# Antibody replacements against a bacterial HTH psq-type domain-containing protein

Target sequence: MKKILKEMSLRERFDSRGFSPQAYAKAYKVDRKTLYQVFSGEATGKKDSSNKSGDVKKIIAQLKKDKVWIGPLPWEV

Starting antibody Fv: VH: QVQLVQSGAEVKKPGASVKVSCKASGYTFTQYEFNWMRQAPGQGLEWMGWIHPGLGKTKYADKFQGRVTFTLDTSISTAYMELSRLRSDDTAVYYCAREDPGIDTIAYWGQGTLVTVSS VL: DVVMTQSPLSLPVTLGQPASISCRSSQSFTGSSSPTYRHWYLQKPGQSPQLLIYKVSNRYSGVPDRFSGSGSGTDFTLKISRVEAEDVGVYYCMQDSYQSYTFGQGTKLEIK

Modelled complex:
């Protein structure tokens, strides 16, 4: 049975757009390891996070623009 | 202010091709995908596909697969839609459009480009 | 593929009276965590479409509060509590199926 949109992981949604993590990180000048950490949930972008990398927020904001991130941005909740 | 400004009206014969431009301003061109729609006279809106300027990726609606090509010129923040092997039922107003990610839908439309295909 | 069916297709209304337009999709977009991606657009004569209502019930910036949206499952509705002359045009429902958009046939609203 084929997965519906809301049952897909963040990475599955990304892949369904035909995007490549390597090309994405290059195009937006973000760290590729950080991108994988966003996919895994290790990097969250939450407002109270002591995250010192601007790449986490930049990645999540871009994933929202690209219809890969569904729902509110973590720093806005 | 987000603006999408399209090229002017075109008249074509059946079998020809047409290329419509959409020049974007007021935002970072490579961060937002373009959608293309069309509307035949007296008819509803029809989605044709999207192109991602940052990644060069495209998706074409099945109906247009094989006849439509989306391209870009990032140096002038412009997207193009080319439709080949034109038929009279391709007569329509063609629109480029962009989503607003904060609301998860299309919020910005070009002014439209009338393409008339007649023998 | 998703089909969006609007009713009515022609809607003559007396100024100041309410109007209601319904839209039915051939597929339900249901689930525990995702918003309903169904929207309403108005195309005034000679203009590009403009967004009225996004995600079933949210008014877009600048849209008067006489416009409201509701619905669930396969059915959703646009209501105008009191039609004004500037409301003339064709109303489209639209569903975002993640990587594609499907529009209804349109409802032409006219002042009778």
């Amino acid at each position: 049975m084929k997965k519906i949109l809301k049952e897909m992981s963040l990475r599955e949604r990304f892949d369904s757009r035909g995007f490549s993590p390597q090309a994405y990180a290059k195009a937006y000048k973000v760290d590729r390891k950080t991108l994988y950490q966003v996919f895994s949930g290790e990097a969250t972008g939450k407002k109270d996070s002591s995250n010192k990398s601007g790449d986490v927020k930049k990645i999540i904001a871009q994933l929202k623009k690209d219809k890969v991130w569904i729902g509110p941005l973590p720093w806005e909740v | 202010q987000v603006q999408l400004v399209q090229s002017g009206a075109e008249v074509k014969k059946p079998g020809a091709s047409v290329k419509v431009s959409c020049k974007a301003s007021g935002y970072t061109f490579t961060q937002y995908e373009f959608n293309w729609m069309r509307q035949a006279p007296g008819q509803g809106l029809e989605w044709m596909g999207w192109i991602h300027p940052g990644l060069g990726k495209t998706k074409y609606a099945d109906k247009f697969q094989g006849r439509v090509t989306f391209t870009l010129d990032t140096s002038i923040s412009t997207a193009y839609m080319e439709l080949s092997r034109l038929r009279s039922d391709d007569t329509a107003v063609y629109y480029c459009a962009r989503e607003d990610p904060g609301i998860d839908t299309i919020a910005y439309w070009g002014q439209g480009t009338l393409v008339t295909v007649s023998s | 593929d998703v089909v969006m069916t609007q009713s009515p297709l022609s809607l003559p209304v007396t100024l100041g009276q309410p109007a209601s337009i319904s839209c039915r999709s051939s597929q339900s977009f249901t689930g525990s965590s995702s918003p309903t991606y169904r929207h309403w657009y108005l195309q005034k004569p000679g203009q590009s479409p403009q967004l009225l209502i996004y995600k079933v019930s949210n008014r877009y910036s600048g849209v008067p509060d006489r416009f409201s949206g509701s619905g669930s499952g396969t059915d959703f509705t646009l209501k105008i509590s009191r039609v004004e002359a500037e409301d003339v045009g064709v109303y489209y429902c639209m569903q975002d199926s993640y990587q594609s958009y499907t529009f209804g046939q349109g409802t032409k609203l006219e002042i009778k």

The site on this HTH psq-type protein combines basic residues (R17, K64, K65, K67) with an aromatic patch (F19, Y24, Y28). All structures and outcomes here are computed, not measured.

Antibody residues are marked heavy or light, and unmarked residues belong to the target. Numbering is sequential along each chain. Each mutant is built on and compared with the working design, the best so far.

## Heavy Q31G and light Q99D

Problem: Is binding preserved with heavy Q31G and light Q99D?

Solution: No, predicted binding is greatly reduced. Heavy Q31 normally hydrogen-bonds to K65, while light Q99 touches R17 and bonds to the S16 backbone. The mutant cannot be placed reliably on the target, and neither replacement can be blamed alone.

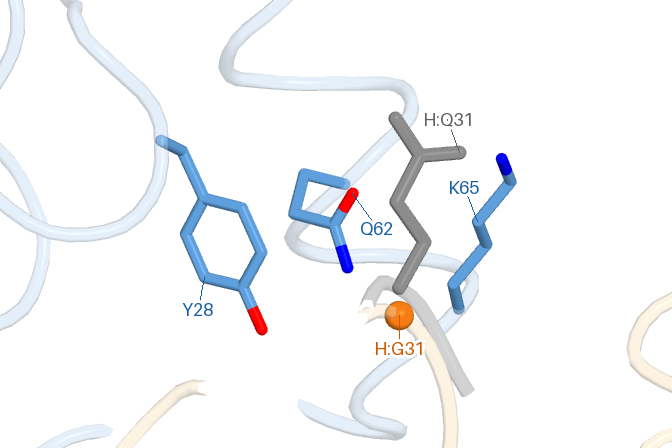
Heavy Q31G near target Y28, Q62 and K65, with the old side chain gray, the new residue orange and the target blue. The close-ups each come from a single predicted structure, whose polar contacts are dashed; some don't hold up in repeat predictions, and the text doesn't count them.

## Heavy D104E

Problem: How would heavy D104E change the interaction?

Solution: It is predicted to strengthen it, and joins the working design. Glutamate keeps the salt bridge to K64, and its extra carbon probably provides the reach for new packing against that lysine and a hydrogen bond to the G71 backbone.

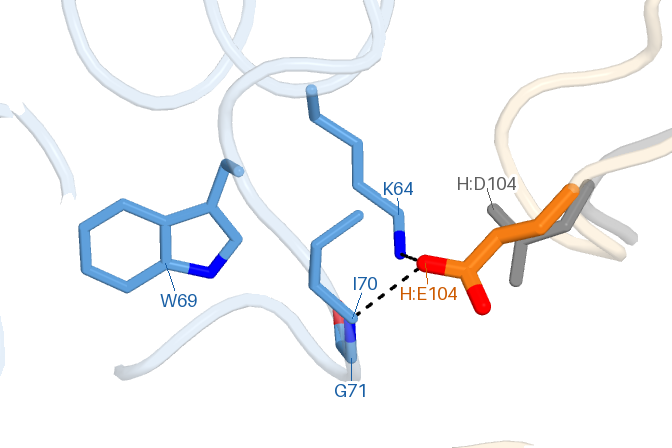
Heavy D104E with target K64, W69, I70 and G71.

## Heavy E33D and heavy P101S

Problem: Which binds more tightly, the working design or its mutant with heavy E33D and heavy P101S?

Solution: The mutant, by prediction, so both replacements carry forward. The shorter acid still pairs with R17, and serine, like proline, touches K64 and K65. These unchanged contacts don't explain the gain, though shifts elsewhere, such as heavy L55 reaching A23, may contribute.

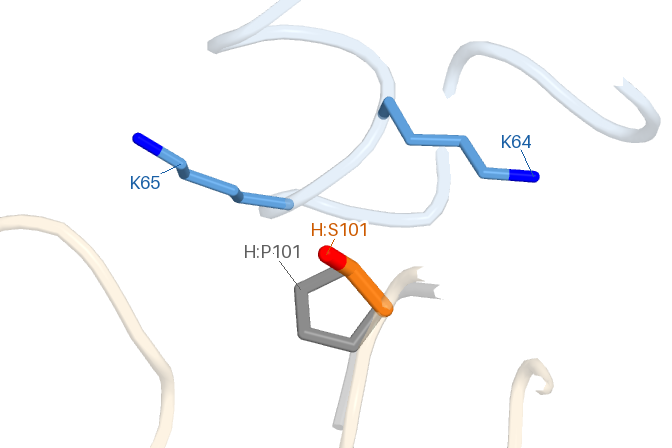
Heavy P101S with target K64 and K65.

## Heavy T30L and light Y101N

Problem: Does binding hold up with heavy T30L and light Y101N?

Solution: No, computed binding falls sharply. Leucine keeps threonine's backbone hydrogen bond to Y28, but asparagine loses tyrosine's bond to K67. Light-chain bonds to the R13 and S16 backbones also vanish, suggesting a disturbed loop, although neither replacement is tested alone.

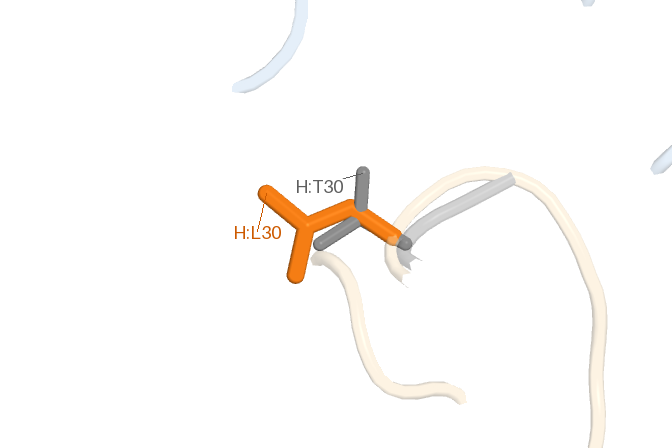
Heavy T30L, with no target residue close enough to draw.

## Heavy D33G and light Y37L

Problem: What would heavy D33G and light Y37L do to the interaction?

Solution: They are expected to weaken it greatly. Glycine gives up the salt bridge to R17, and leucine loses tyrosine's packing against target L5. Either loss could matter.

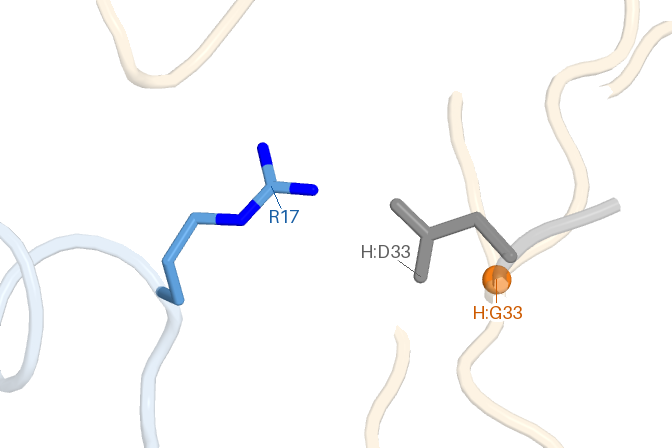
Heavy D33G with target R17.

## Heavy Q31E and light Y98W

Problem: Compare the mutant carrying heavy Q31E and light Y98W with the working design: which binds better?

Solution: Neither; their predicted binding looks equivalent, and the working design stays. Glutamate turns a hydrogen bond with K65 into a salt bridge. Tryptophan changes the hydrogen bonding but, like tyrosine, lies against target L5, R13 and K67. The replacements may each be neutral, or may offset one another.

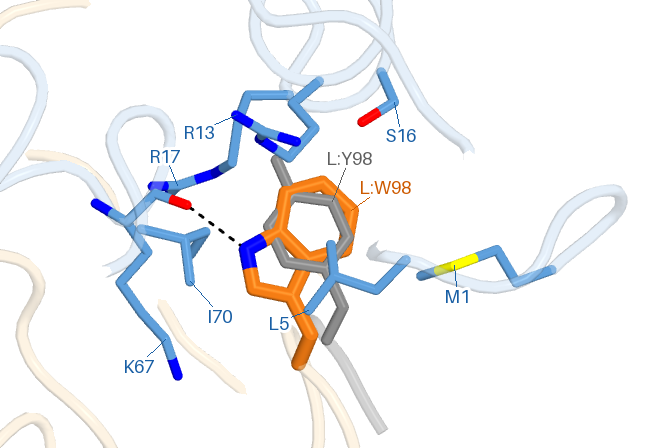
Light Y98W with target residues including L5, R13, S16 and K67.

## Heavy E104A

Problem: Is binding preserved in the heavy E104A mutant?

Solution: No, it is predicted to be far weaker, and no dependable complex emerges. Alanine has neither the charge to pair with K64 nor a side chain that can bond to G71, which suggests that the glutamate is an anchor.

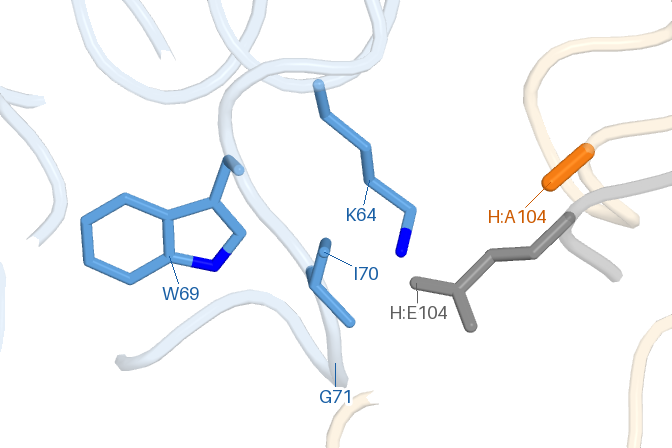
Heavy E104A with target K64, W69, I70 and G71.

## Light Y98H

Problem: How would light Y98H alter the interaction?

Solution: It would weaken it severely, according to the prediction. Tyrosine nestles among target L5, M8, R13 and K67 and hydrogen-bonds to R13 and S16. Histidine only grazes I4, so its smaller, more polar ring apparently cannot fill that space.

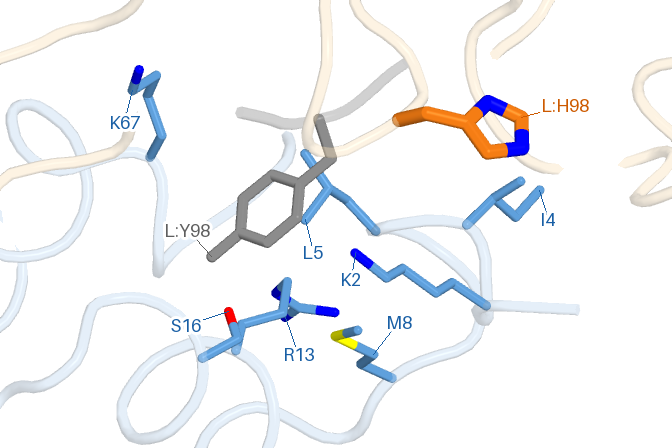
Light Y98H with target residues including I4, L5, M8, R13 and K67.

## Heavy G54L

Problem: Which binds more tightly, heavy G54L or the working design?

Solution: The working design is predicted to. Glycine merely brushes A27 and Y28, whereas leucine packs against both. However, neighboring heavy L55 loses contact with A23, and light Y98 its bond to R13, so the added bulk may displace better interactions.

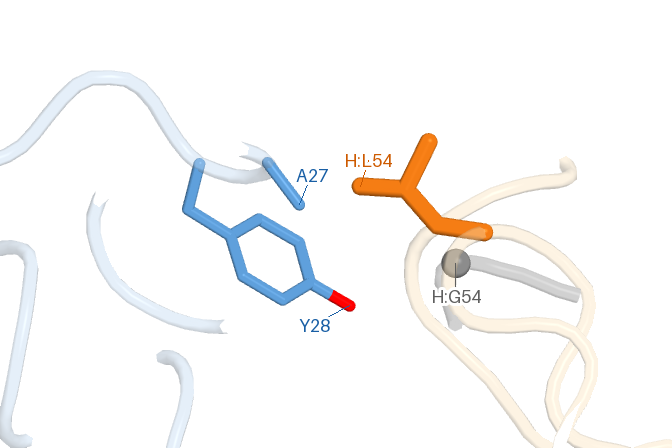
Heavy G54L with target A27 and Y28.

## Heavy W50E

Problem: Does heavy W50E preserve binding?

Solution: No, modelled binding drops steeply. Tryptophan's packing against R17 gives way to salt bridges with R17 and K67, while light D96 loses its own bridge to K67. The new acid may compete for that lysine, and seems a poor substitute for a broad ring against arginine.

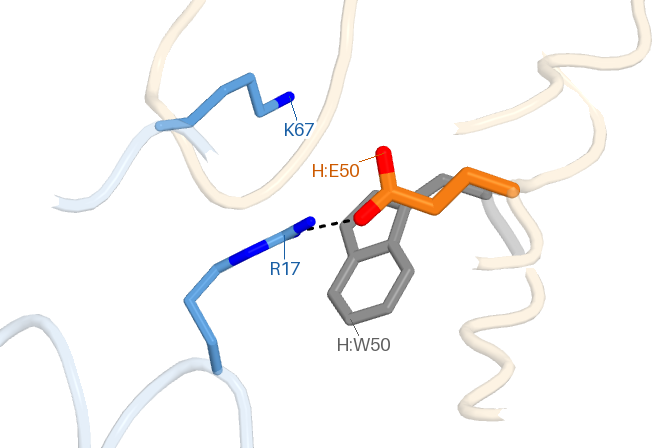
Heavy W50E with target R17 and K67.

## Heavy D33P and light D96P

Problem: How would heavy D33P and light D96P affect the interaction?

Solution: They are predicted to make it much weaker. The salt bridges to R17 and K67, respectively, disappear, and only the heavy-chain proline keeps a steady contact, with D66. Lost charge and constrained backbones are both plausible causes.

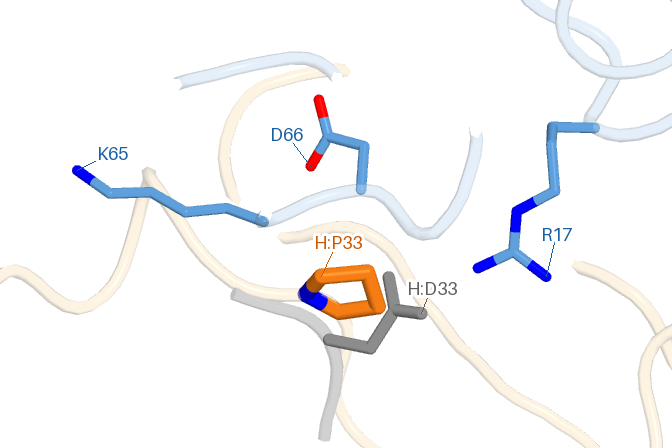
Heavy D33P with target R17, K65 and D66.

## Light S33K

Problem: Between light S33K and the working design, which binds better?

Solution: Neither stands out in the prediction, so serine stays. Its hydrogen bond to K6 appears dispensable, since lysine does about as well without any lasting target contact.

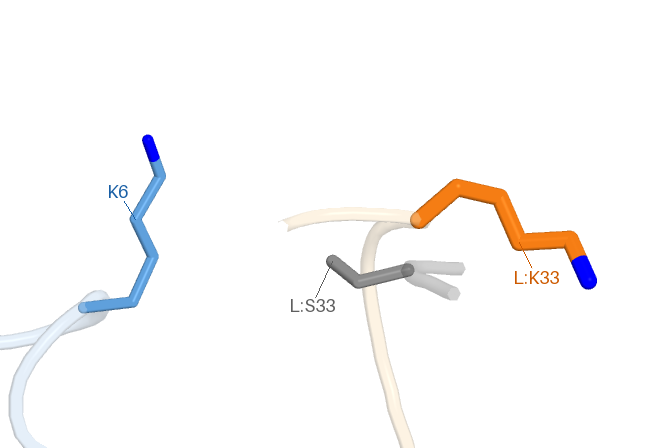
Light S33K with target K6.

## Heavy G54P

Problem: Is binding maintained with heavy G54P?

Solution: No, it is expected to fall greatly. Proline rests against Y28, which glycine hardly reaches, so the contacts don't explain the loss. Since leucine also fares worse, this loop may need glycine's small size or backbone freedom.

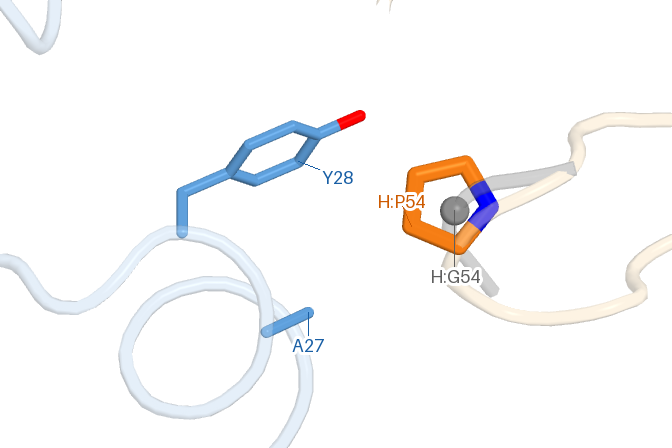
Heavy G54P with target A27 and Y28.

## Heavy Q31V and heavy H52Y

Problem: How would heavy Q31V and heavy H52Y change the interaction?

Solution: They are predicted to weaken it drastically, leaving the bound arrangement uncertain. Heavy H52 normally sits against F19 and Y28 and hydrogen-bonds to Y28 and D66. Tyrosine may be too large there, but valine also cannot reproduce glutamine's bond to K65.

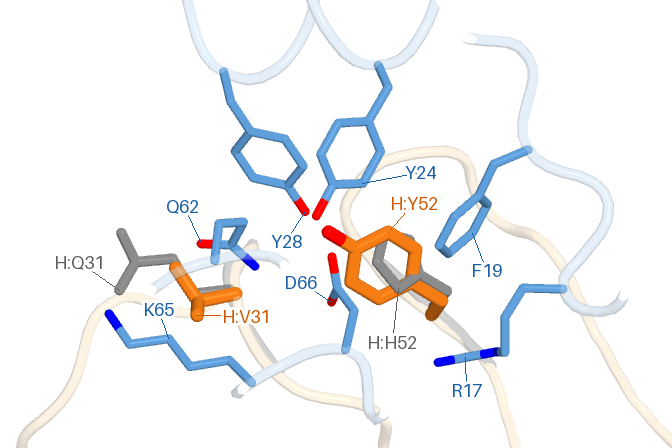
Heavy H52Y and heavy Q31V, laid onto the working design's pose, with target residues including F19, Y28, K65 and D66.

## Heavy Q31G and heavy E104D

Problem: Which holds the target more tightly, the working design or its mutant with heavy Q31G and heavy E104D?

Solution: The working design, by a wide predicted margin. Glycine keeps the backbone bond to Q62 but loses glutamine's other contacts with Q62 and K65. Aspartate still pairs with K64 but no longer reaches G71, consistent with glutamate's earlier advantage.

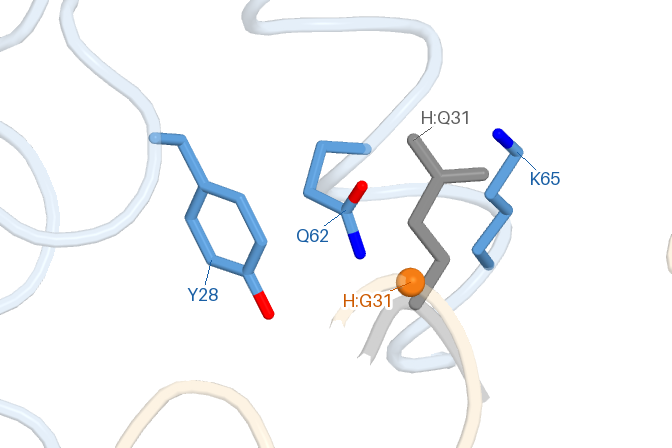
Heavy Q31G with target Y28, Q62 and K65.

## Heavy Q31G and light Q99L

Problem: Is binding preserved with heavy Q31G and light Q99L?

Solution: Preserved and improved, in the prediction, and both enter the working design. Glycine again keeps only its backbone bond to Q62. Leucine gives up hydrogen bonds to S16 but touches K67 as well as R17, perhaps suiting their hydrocarbon stems. Elsewhere, light Q27 and light F29 gain contacts with target K3 and L5. Heavy Q31G also appears in two much poorer mutants, so the accompanying changes seem to matter.

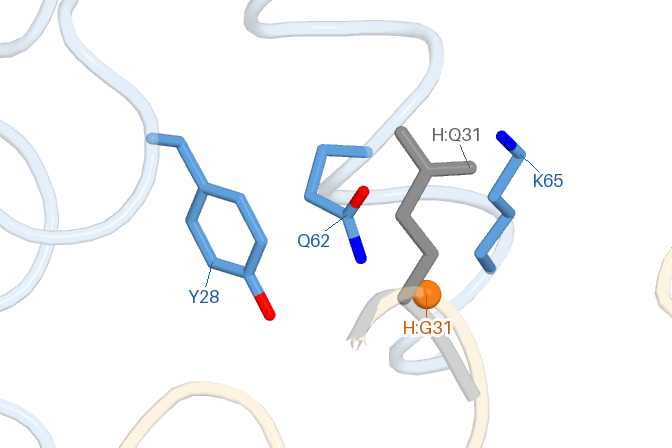
Heavy Q31G beside target Y28, Q62 and K65.

## Heavy S101R

Problem: What would heavy S101R do to the interaction?

Solution: It is predicted to weaken it sharply. Serine fits against K64, whereas arginine brings a positive charge up to K65, and hydrogen bonds to Q62 and G18 are lost elsewhere. Repulsion and bulk are the likely causes.

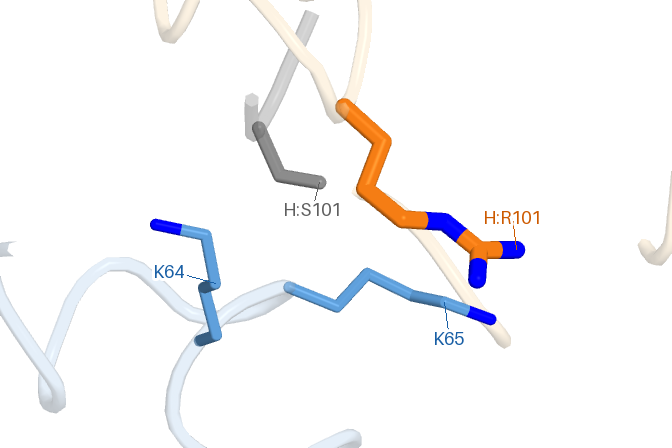
Heavy S101R with target K64 and K65.

## What this target wants

The best design carries heavy Q31G, heavy E33D, heavy P101S, heavy D104E and light Q99L. It is predicted to bind far better than the start, with a confidently modelled interface.

Final sequence: VH: QVQLVQSGAEVKKPGASVKVSCKASGYTFTGYDFNWMRQAPGQGLEWMGWIHPGLGKTKYADKFQGRVTFTLDTSISTAYMELSRLRSDDTAVYYCAREDSGIETIAYWGQGTLVTVSS VL: DVVMTQSPLSLPVTLGQPASISCRSSQSFTGSSSPTYRHWYLQKPGQSPQLLIYKVSNRYSGVPDRFSGSGSGTDFTLKISRVEAEDVGVYYCMQDSYLSYTFGQGTKLEIK

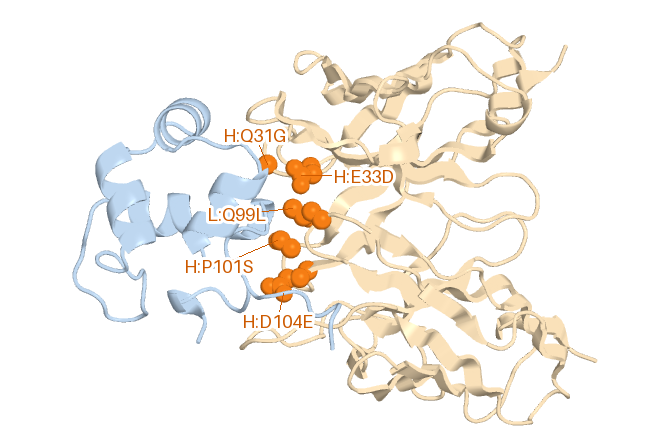
The final complex, with the target pale blue, the antibody pale orange and side chains that differ from the start as orange spheres.

The predictions favor well-placed acids facing the basic residues: heavy D33 at R17, the longer heavy E104 at K64, and heavy E99 and light D96 at K67. They also favor large aromatic rings, with heavy W50 against R17 and light Y98 among M8, R13 and K67.

Heavy H52 and heavy L55 cover the aromatic patch, nonpolar light L99 lies against R17 and K67, and the first light-chain binding loop follows the target from K3 to E7. Small residues are favored at heavy positions 54 and 101.

The computed results argue against removing the acids, shrinking light Y98, replacing heavy G54 or putting positive charge beside K65. Even on this basic surface, they favor keeping heavy W50's ring over trading it for salt bridges.